# A helical minibinder against a bacterial WD40 repeat protein

The starting design is a 69-residue helical minibinder set against a bacterial WD40 repeat domain-containing protein. All structures and binding effects here are model predictions, and experiments might show something different.

Target: MRRLLVATLTTITLSAAHLLLTPTWSLSQAGGGQVTVTPTTDKVIAWSAAGGGVEESLQPGESIVTSGSRGHTGFVQTTHRLLGFSAGLRQWREVRLGVEERVGHHQLQPFLILAHTNQQVYGFQETRGHWTSVALGPNELVSQLRGHGHVAVAVTNERALGFSTYTGGFFDIAWTPQERVLSIDGGQNAMVVRTSSRTVIFKSQSNGWTEVR

Starting design: MVTEEQLERFLEKALELGEADGYKEDFEDAYKGAKIVNETPEEIYQEAFRDVKSYFPELTDEEIEAMKR

Here is the predicted structure of the unmutated complex.
């Protein structure tokens, strides 16, 4: 979108260098809290536009399984724990995995992480800098994780678990016995789940699900 | 109360800002979602305003509000 405005350089004091540097860089200085995660053999380092690197040391025998970042949020899965980084708070936070806990999938979004294991669904709230969790029932399986920015959902064979970076953790809505999930849509601040019976919405600022129709 | 024209100018400016920092798809998804769950231009605007402030905390309210010009 930005164009070189050479035509405005009609005065003796006007120079192309002034116009090239000033107009080109002003919007990029607005920035966003983009996080980069750099793993090393003994630590992980999160970088953000708001400051220098923030380190989290690995324990002896701890190995990195995967890492990534999106927007204001950094994520590391190790053999021992899940790590979430908040750019806004400039801190790493952990949840420790149980001895037989096996990580399935995760969703990394600009302001949150969802992850599930064979035992739990974990959520990281970037804006609050902490993890929360919900235990899965003995026959409960996570089939989908979806998220957009500030809000996410984990769908299981028993319920939908809504998660927001803003509110106090997970909120669920249970399926009826014949109810099937048909689609999951949404945006930065709402997840919309359509089922064979109803449409339910979870909003990032709310403490529960709303049924539509 | 923001008009539909002001809303569209704000959203266009927000997409330009997001694109510069790699958030274009996030902001496009935001506006699609906001239009699904909100009924008025003002409601959509207030949600979009909060999203810009969340992604770009260095911007002041006045700077964000100017995007609807």
């Amino acid at each position: 979108m930005r164009r070189l405005l050479v035509a405005t350089l009609t005065t003796i004091t006007l120079s192309a260098a002034h116009l090239l540097l000033t107009p080109t860089w002003s919007l990029s200085q607005a920035g966003g809290g983009q996080v980069t995660v750099t793993p090393t053999t003994d630590k992980v380092i999160a970088w953000s536009a708001a400051g220098g690197g923030v380190e989290e040391s690995l324990q002896p025998g701890e190995s990195i399984v995967t890492s990534g970042s999106r927007g204001h949020t950094g994520f590391v899965q190790t053999t021992h724990r899940l790590l979430g980084f908040s750019a806004g708070l400039r801190q790493w936070r952990e949840v420790r995995l149980g001895v037989e806990e096996r990580v399935g999938h995760h969703q990394l979004q600009p302001f949150l992480i969802l992850a599930h294991t064979n035992q739990q669904v974990y959520g990281f709230q970037e804006t609050r800098g902490h993890w929360t969790s919900v235990a899965l029932g003995p026959n409960e399986l996570v089939s989908q994780l979806r998220g957009h920015g500030h809000v996410a959902v984990a769908v299981t064979n028993e319920r939908a678990l809504g998660f927001s970076t803003y509110t106090g953790g997970f909120f669920d809505i249970a399926w009826t016995p014949q109810e099937r999930v048909l689609s999951i849509d949404g945006g930065q601040n709402a997840m919309v789940v359509r089922t064979s019976s109803r449409t339910v919405i979870f909003k990032s600022q709310s403490n529960g699900w709303t049924e539509v129709r | 109360m923001v008009t539909e024209e002001q809303l569209e100018r704000f959203l266009e400016k927000a997409l330009e800002l997001g694109e510069a920092d790699g958030y274009k798809e996030d902001f496009e998804d935001a506006y699609k979602g906001a239009k699904i769950v909100n009924e008025t231009p003002e409601e959509i605007y207030q949600e979009a305003f909060r999203d810009v402030k969340s992604y770009f905390p260095e911007l002041t309210d006045e700077e964000i509000e100017a995007m609807k010009r």

The binder rests mainly on target loops. From helix 1, its D21 meets target G31 and Q34. Along helix 2, Y23 lies against target Q34 and G71, D26 forms a salt bridge with R70, A30 touches Q188, and V37 reaches A190, I201 and K203.

On helix 3, E47 and D51 hydrogen-bond to target N189, and S54 to H150. Binder Y55 sits among target P110, F111, H150 and Q188, and the following loop puts F56 against target G32. Each mutant is made from the working design, the best so far, and compared with it.

## 1. E16K, I36L and Y55D

This mutant is predicted to bind far worse, and it cannot be placed reliably on the target. Binder E16 has no lasting contact and I36 only grazes target V192. The likeliest cause is Y55D, which replaces a well-surrounded aromatic ring with a short, charged side chain, though the substitutions are not separated.

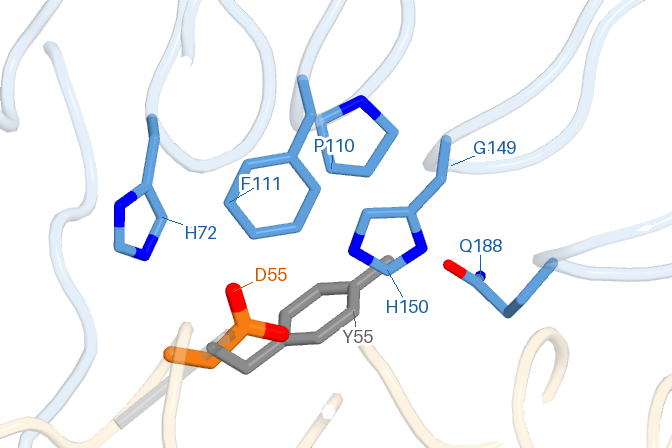
Y55D, with the mutant laid onto the earlier pose, shows the old side chain in gray, the new in orange, and target residues including P110, F111, H150 and Q188 in blue. Each close-up shows one of several predicted models, with close polar atoms joined by dashes; the discussion ignores those that don't recur across predictions.

## 2. A30Y and F56Y

The pair ranks better and becomes the working design. Binder Y30 keeps the contact with target Q188, while Y56 extends from target G32 to A30 and G31. Glycines leave the backbone exposed, offering a surface that suits a flat ring. The binder also shifts, gaining a salt bridge from E39 to target K203 and losing E47's hydrogen bond to N189, so neither tyrosine can take sole credit.

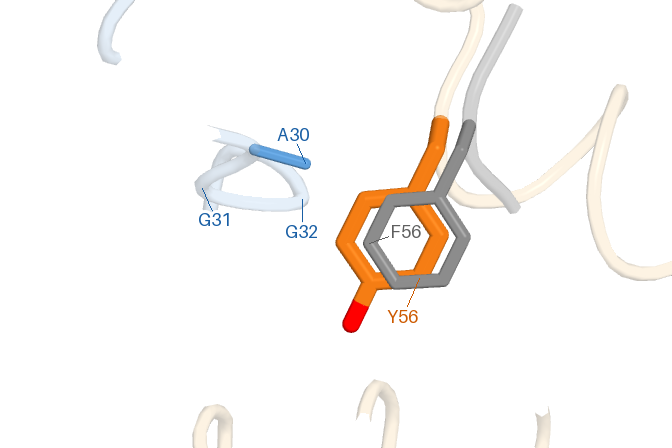
F56Y is shown beside target A30, G31 and G32.

## 3. L15F and D21N

With these substitutions the design ranks worse. Binder position 15 stays clear of the target. N21 gains a hydrogen bond to the backbone of target A30 but gives up the packing on G31. As the pose moves, binder K32 loses its salt bridge to target D185, which may outweigh the new bond.

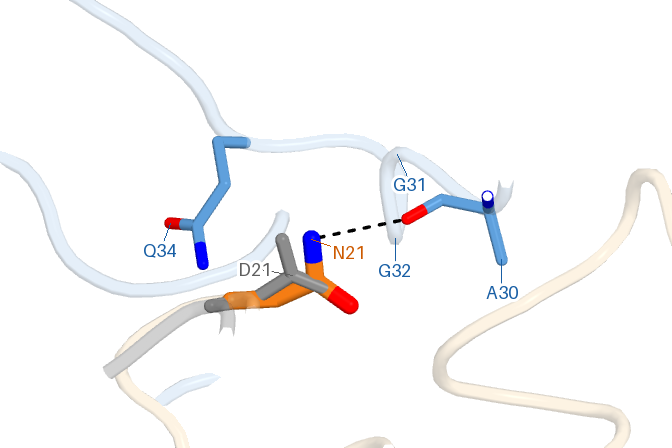
D21N appears with target A30, G31, G32 and Q34.

## 4. E25Q and L59Q

Predicted binding is far worse for this mutant. Binder E25's backbone hydrogen bond to target H148 disappears, and Q59 merely brushes target S26 and Q29 where leucine lay against L27. Losing that hydrophobic pairing is a plausible cost. The shifted binder also drops the Y23 bond to target G32 and the E47 salt bridge to K203.

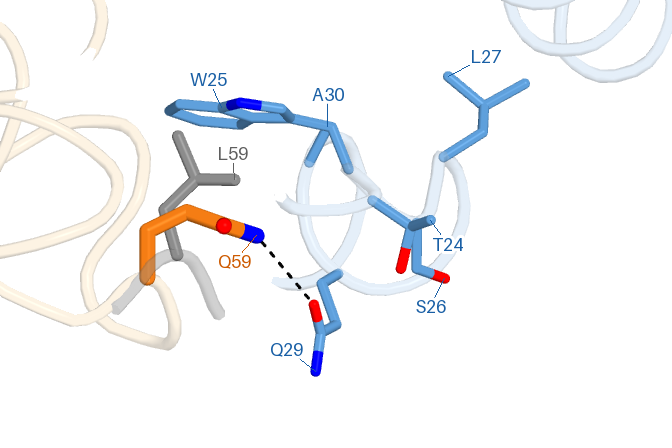
L59Q is drawn beside the target stretch that includes S26, L27 and Q29.

## 5. L15F, G18F and Y30I

Together these are predicted to bind better, and all three are carried forward. Neither phenylalanine makes a steady target contact, and I30 touches target Q188 as the tyrosine did. Helix 2 settles differently, however: D29 now hydrogen-bonds to target H148 and lies against Q188, and I36 meets G186, while E39 loses K203. The smaller isoleucine may allow this seating, or replacing G18 may steady helix 1.

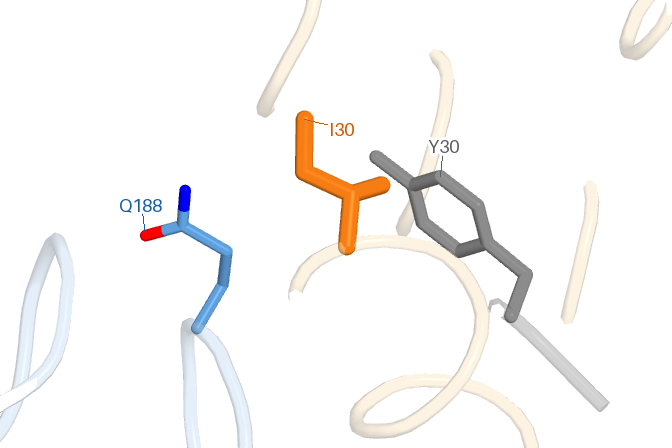
Y30I is shown by target Q188, with the old binder laid onto the new pose.

## 6. Y23F, D29G and Y56E

The mutant ranks far worse, with no trustworthy bound arrangement. Y23F removes the hydroxyl available to bond to the backbone of target G31. D29G removes the side chain that meets target H148, G187 and Q188, and Y56E puts a charge where a ring covered target G32. Any of these could contribute.

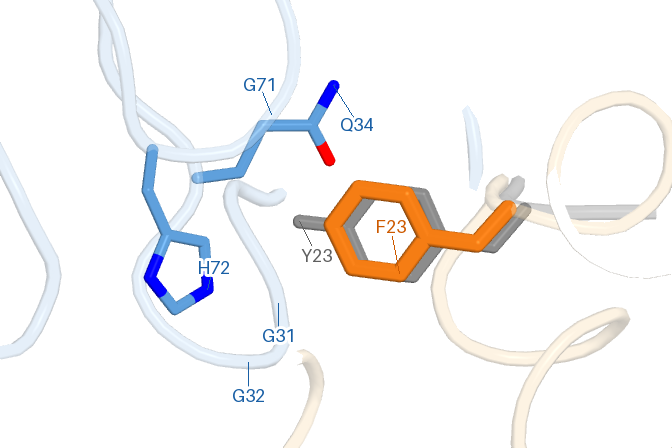
Y23F, with the mutant laid onto the earlier pose, is shown near target G31, G32, Q34, G71 and H72.

## 7. K32N and R50K

This combination is predicted to bind worse. Binder K32 forms a salt bridge with target D185, which the shorter, neutral asparagine cannot replace. R50 only skims target Q205, and K50 has no steady contact. The lost charge pair is the simplest explanation, although the pose also shifts and draws binder S54 away from target F111 and Y166.

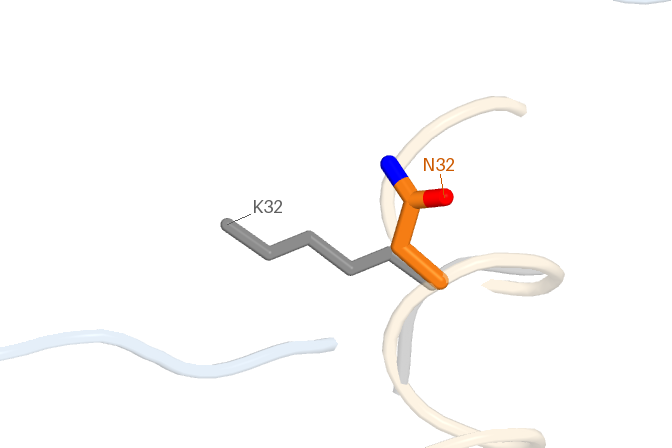
K32N is shown with the old binder laid onto the new pose and no target residue close enough to draw.

## 8. D26Q, I30H and D51H

These substitutions rank far worse and leave the binder's placement uncertain. Each alters a contact: D26 pairs with target R70, I30 rests on Q188, and D51 hydrogen-bonds to N189. Removing both carboxylates while putting a polar ring against target Q188 probably disturbs too much at once.

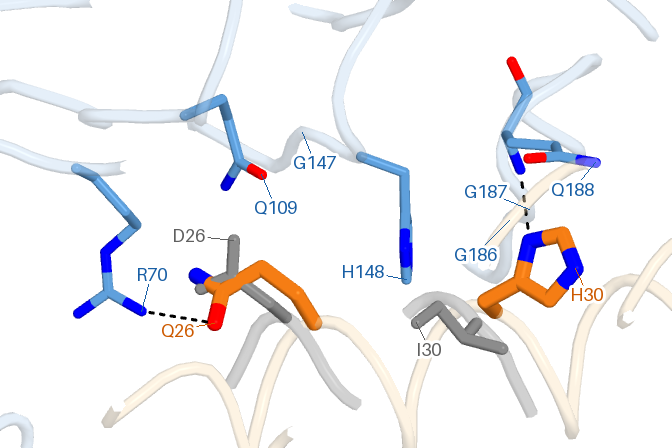
D26Q and I30H appear with target residues including R70, H148 and Q188.

## 9. G33F and E63Q

The result ranks worse. Binder position 63 has no steady contact either way. G33 lies just within reach of target G187 and Q188, whereas F33 spreads over D185, G186, G187 and V192. Meanwhile binder D29, I36 and V37 lose their packing on target Q188, G186 and K203, respectively, suggesting that the ring displaces helix 2.

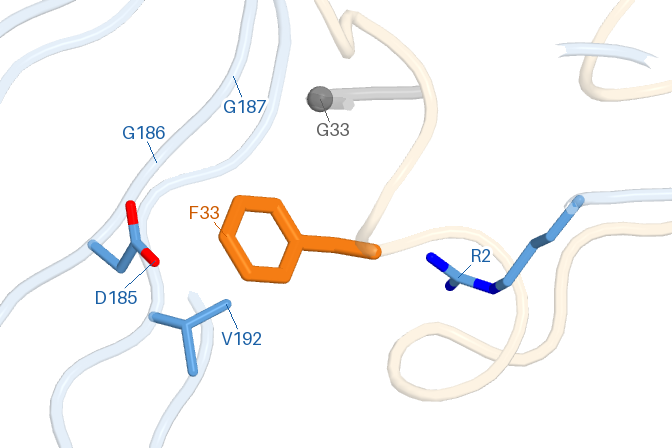
G33F is shown near target D185, G186, G187 and V192, with the old binder laid onto the new pose.

## 10. D21N and N38G

This mutant is predicted to bind better and takes over as the working design. Binder N21 keeps the packing on target G31 and adds hydrogen bonds to the backbone of A30 and to Q34. Unlike aspartate, asparagine has a side chain that can donate to a carbonyl. Position 38 makes no steady contact, but glycine may ease the turn after helix 2, where binder K32 now engages target G186 and I36 reaches A190.

D21N was also in mutant 3, which ranked worse, so its value may depend on the surrounding sequence, or N38G may supply the gain.

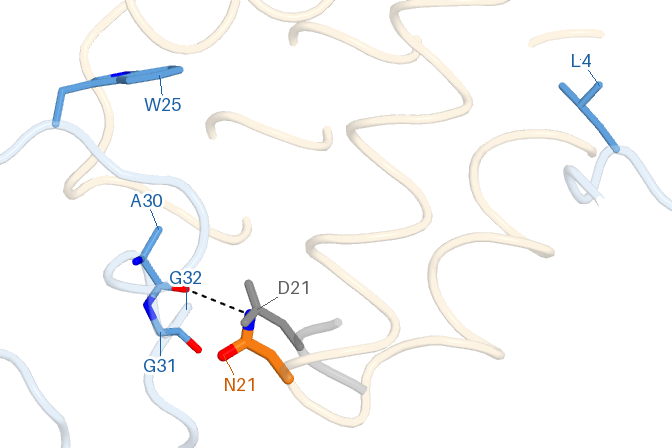
D21N is drawn with target residues including A30, G31 and G32.

## 11. E12R and S54A

Predicted binding is about the same, so the working design is kept. Binder position 12 stays off the interface. A54 still touches target F111 but loses serine's hydrogen bonds to H150 and Y166. Those bonds apparently add little, unless E12R offsets their loss.

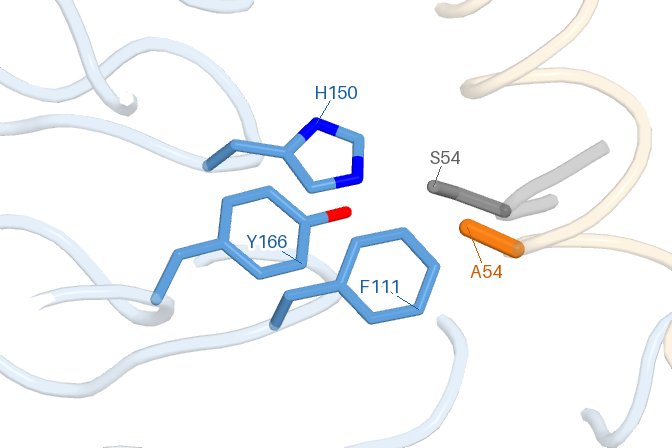
S54A is shown among target F111, H150 and Y166.

## 12. Y23R and D29A

The design ranks far worse with this pair. Binder R23 retains only target Q34, losing tyrosine's contacts with G32 and G71. A29 keeps the backbone hydrogen bond to target Q188 but loses the H148 bond and the surrounding packing. Binder N21 also lets go of the target, so the damage seems to spread beyond the substituted positions.

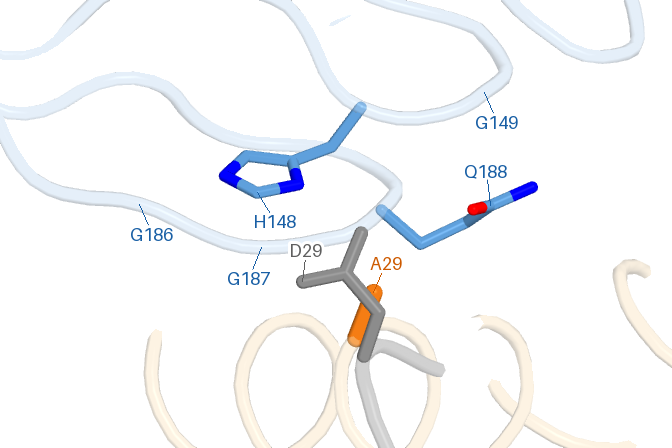
D29A appears beside target H148, G149, G186, G187 and Q188.

## 13. F15M and E16R

This mutant ranks level with the working design and is not adopted. Neither binder position contacts the target steadily, before or after, which fits their tolerating a different hydrophobic side chain and a reversed charge.

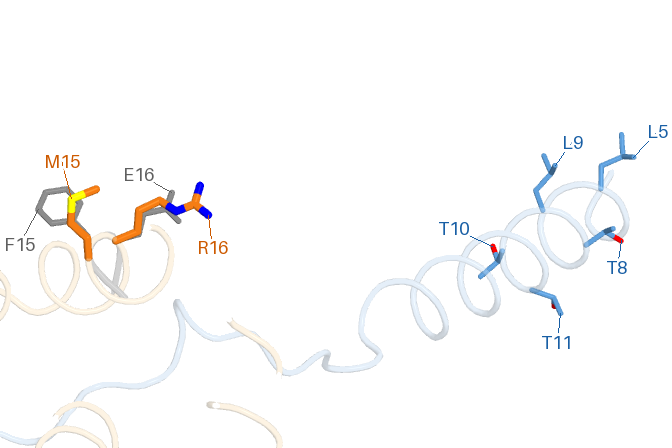
F15M and E16R are shown with target L5, T8, L9, T10 and T11.

## 14. E19A and Y56I

Here the design is predicted to bind worse. Binder position 19 is away from the interface. I56 still touches target A30 and G31 but not G32, which both phenylalanine and tyrosine reach. Binder Y23 loses its bond to target G32 as well, and L17 leaves target L27. A branched side chain probably covers this loop less well than a ring.

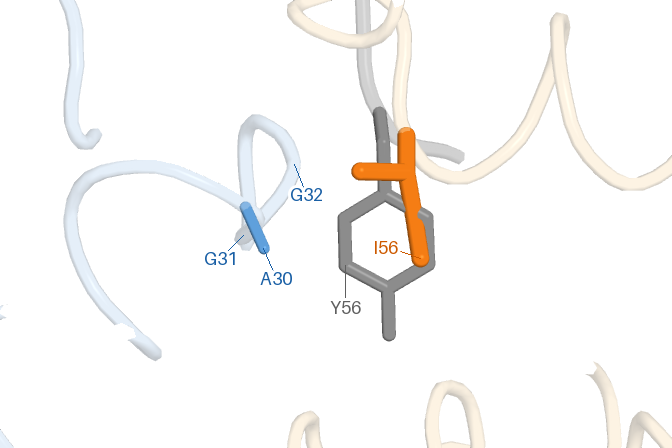
Y56I is drawn against target A30, G31 and G32.

## 15. E28M and D29P

The mutant ranks far worse. Binder position 28 has no steady contact in either form. P29 lies on target G186 and G187 but loses the hydrogen bonds to H148 and Q188, and binder K32 loses its bond to G186. Proline has neither a carboxylate nor a backbone NH and tends to distort helices, making it the likelier cause.

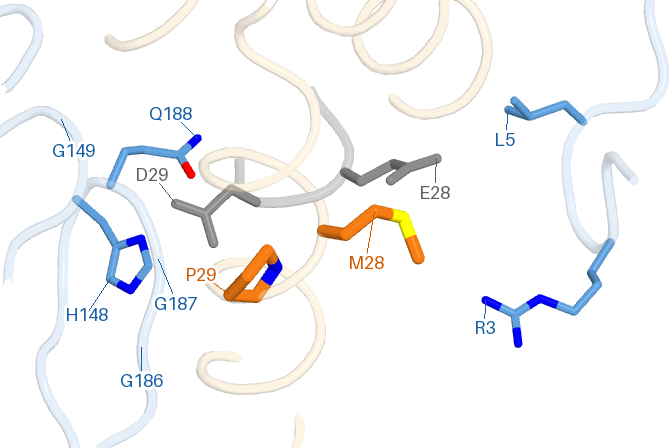
E28M and D29P appear with target residues including H148, G186, G187 and Q188.

## What the target wants from a binder

The best design overall is mutant 10, which carries L15F, G18F, D21N, A30I, N38G and F56Y. It ranks far better than the start, and its interface is modelled with confidence.

Final design: MVTEEQLERFLEKAFELFEANGYKEDFEDIYKGAKIVGETPEEIYQEAFRDVKSYYPELTDEEIEAMKR

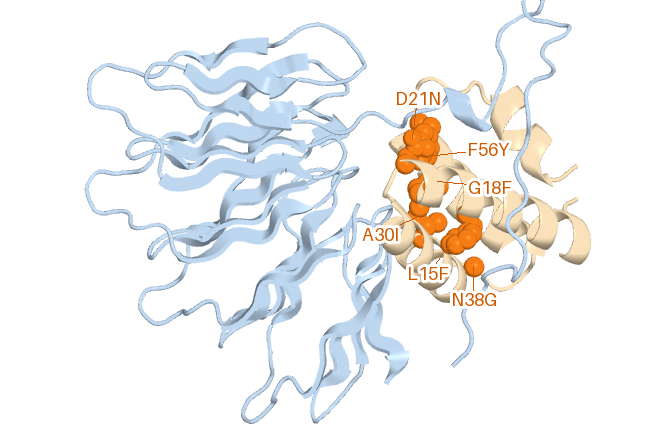
The whole final complex has the target in pale blue, the binder in pale orange, and side chains that differ from the start as orange spheres.

The predictions favor aromatic rings against the target's loops: binder Y55 among target P110, F111, H150 and Q188, Y56 over A30 to G32, and Y23 against G32, Q34 and G71. Nearby, binder N21 offers an amide to the target backbone, although its benefit is not isolated. L17, L59 and M67 add hydrophobic contact around target L27 and A30.

Along helix 2, they favor aspartate at 29 for target H148 and lysine at 32 for D185, with isoleucines at 30 and 36 and a small residue at 33. Every mutant that replaces D29 ranks far worse, though always alongside other substitutions. Binder D26 and D51 seem worth retaining, on weaker evidence.

The predictions argue against charged replacements for the tyrosines, glutamine at 59, bulk at 33 and proline within helix 2. Binder positions 12, 15, 16 and 54 appear to allow more freedom.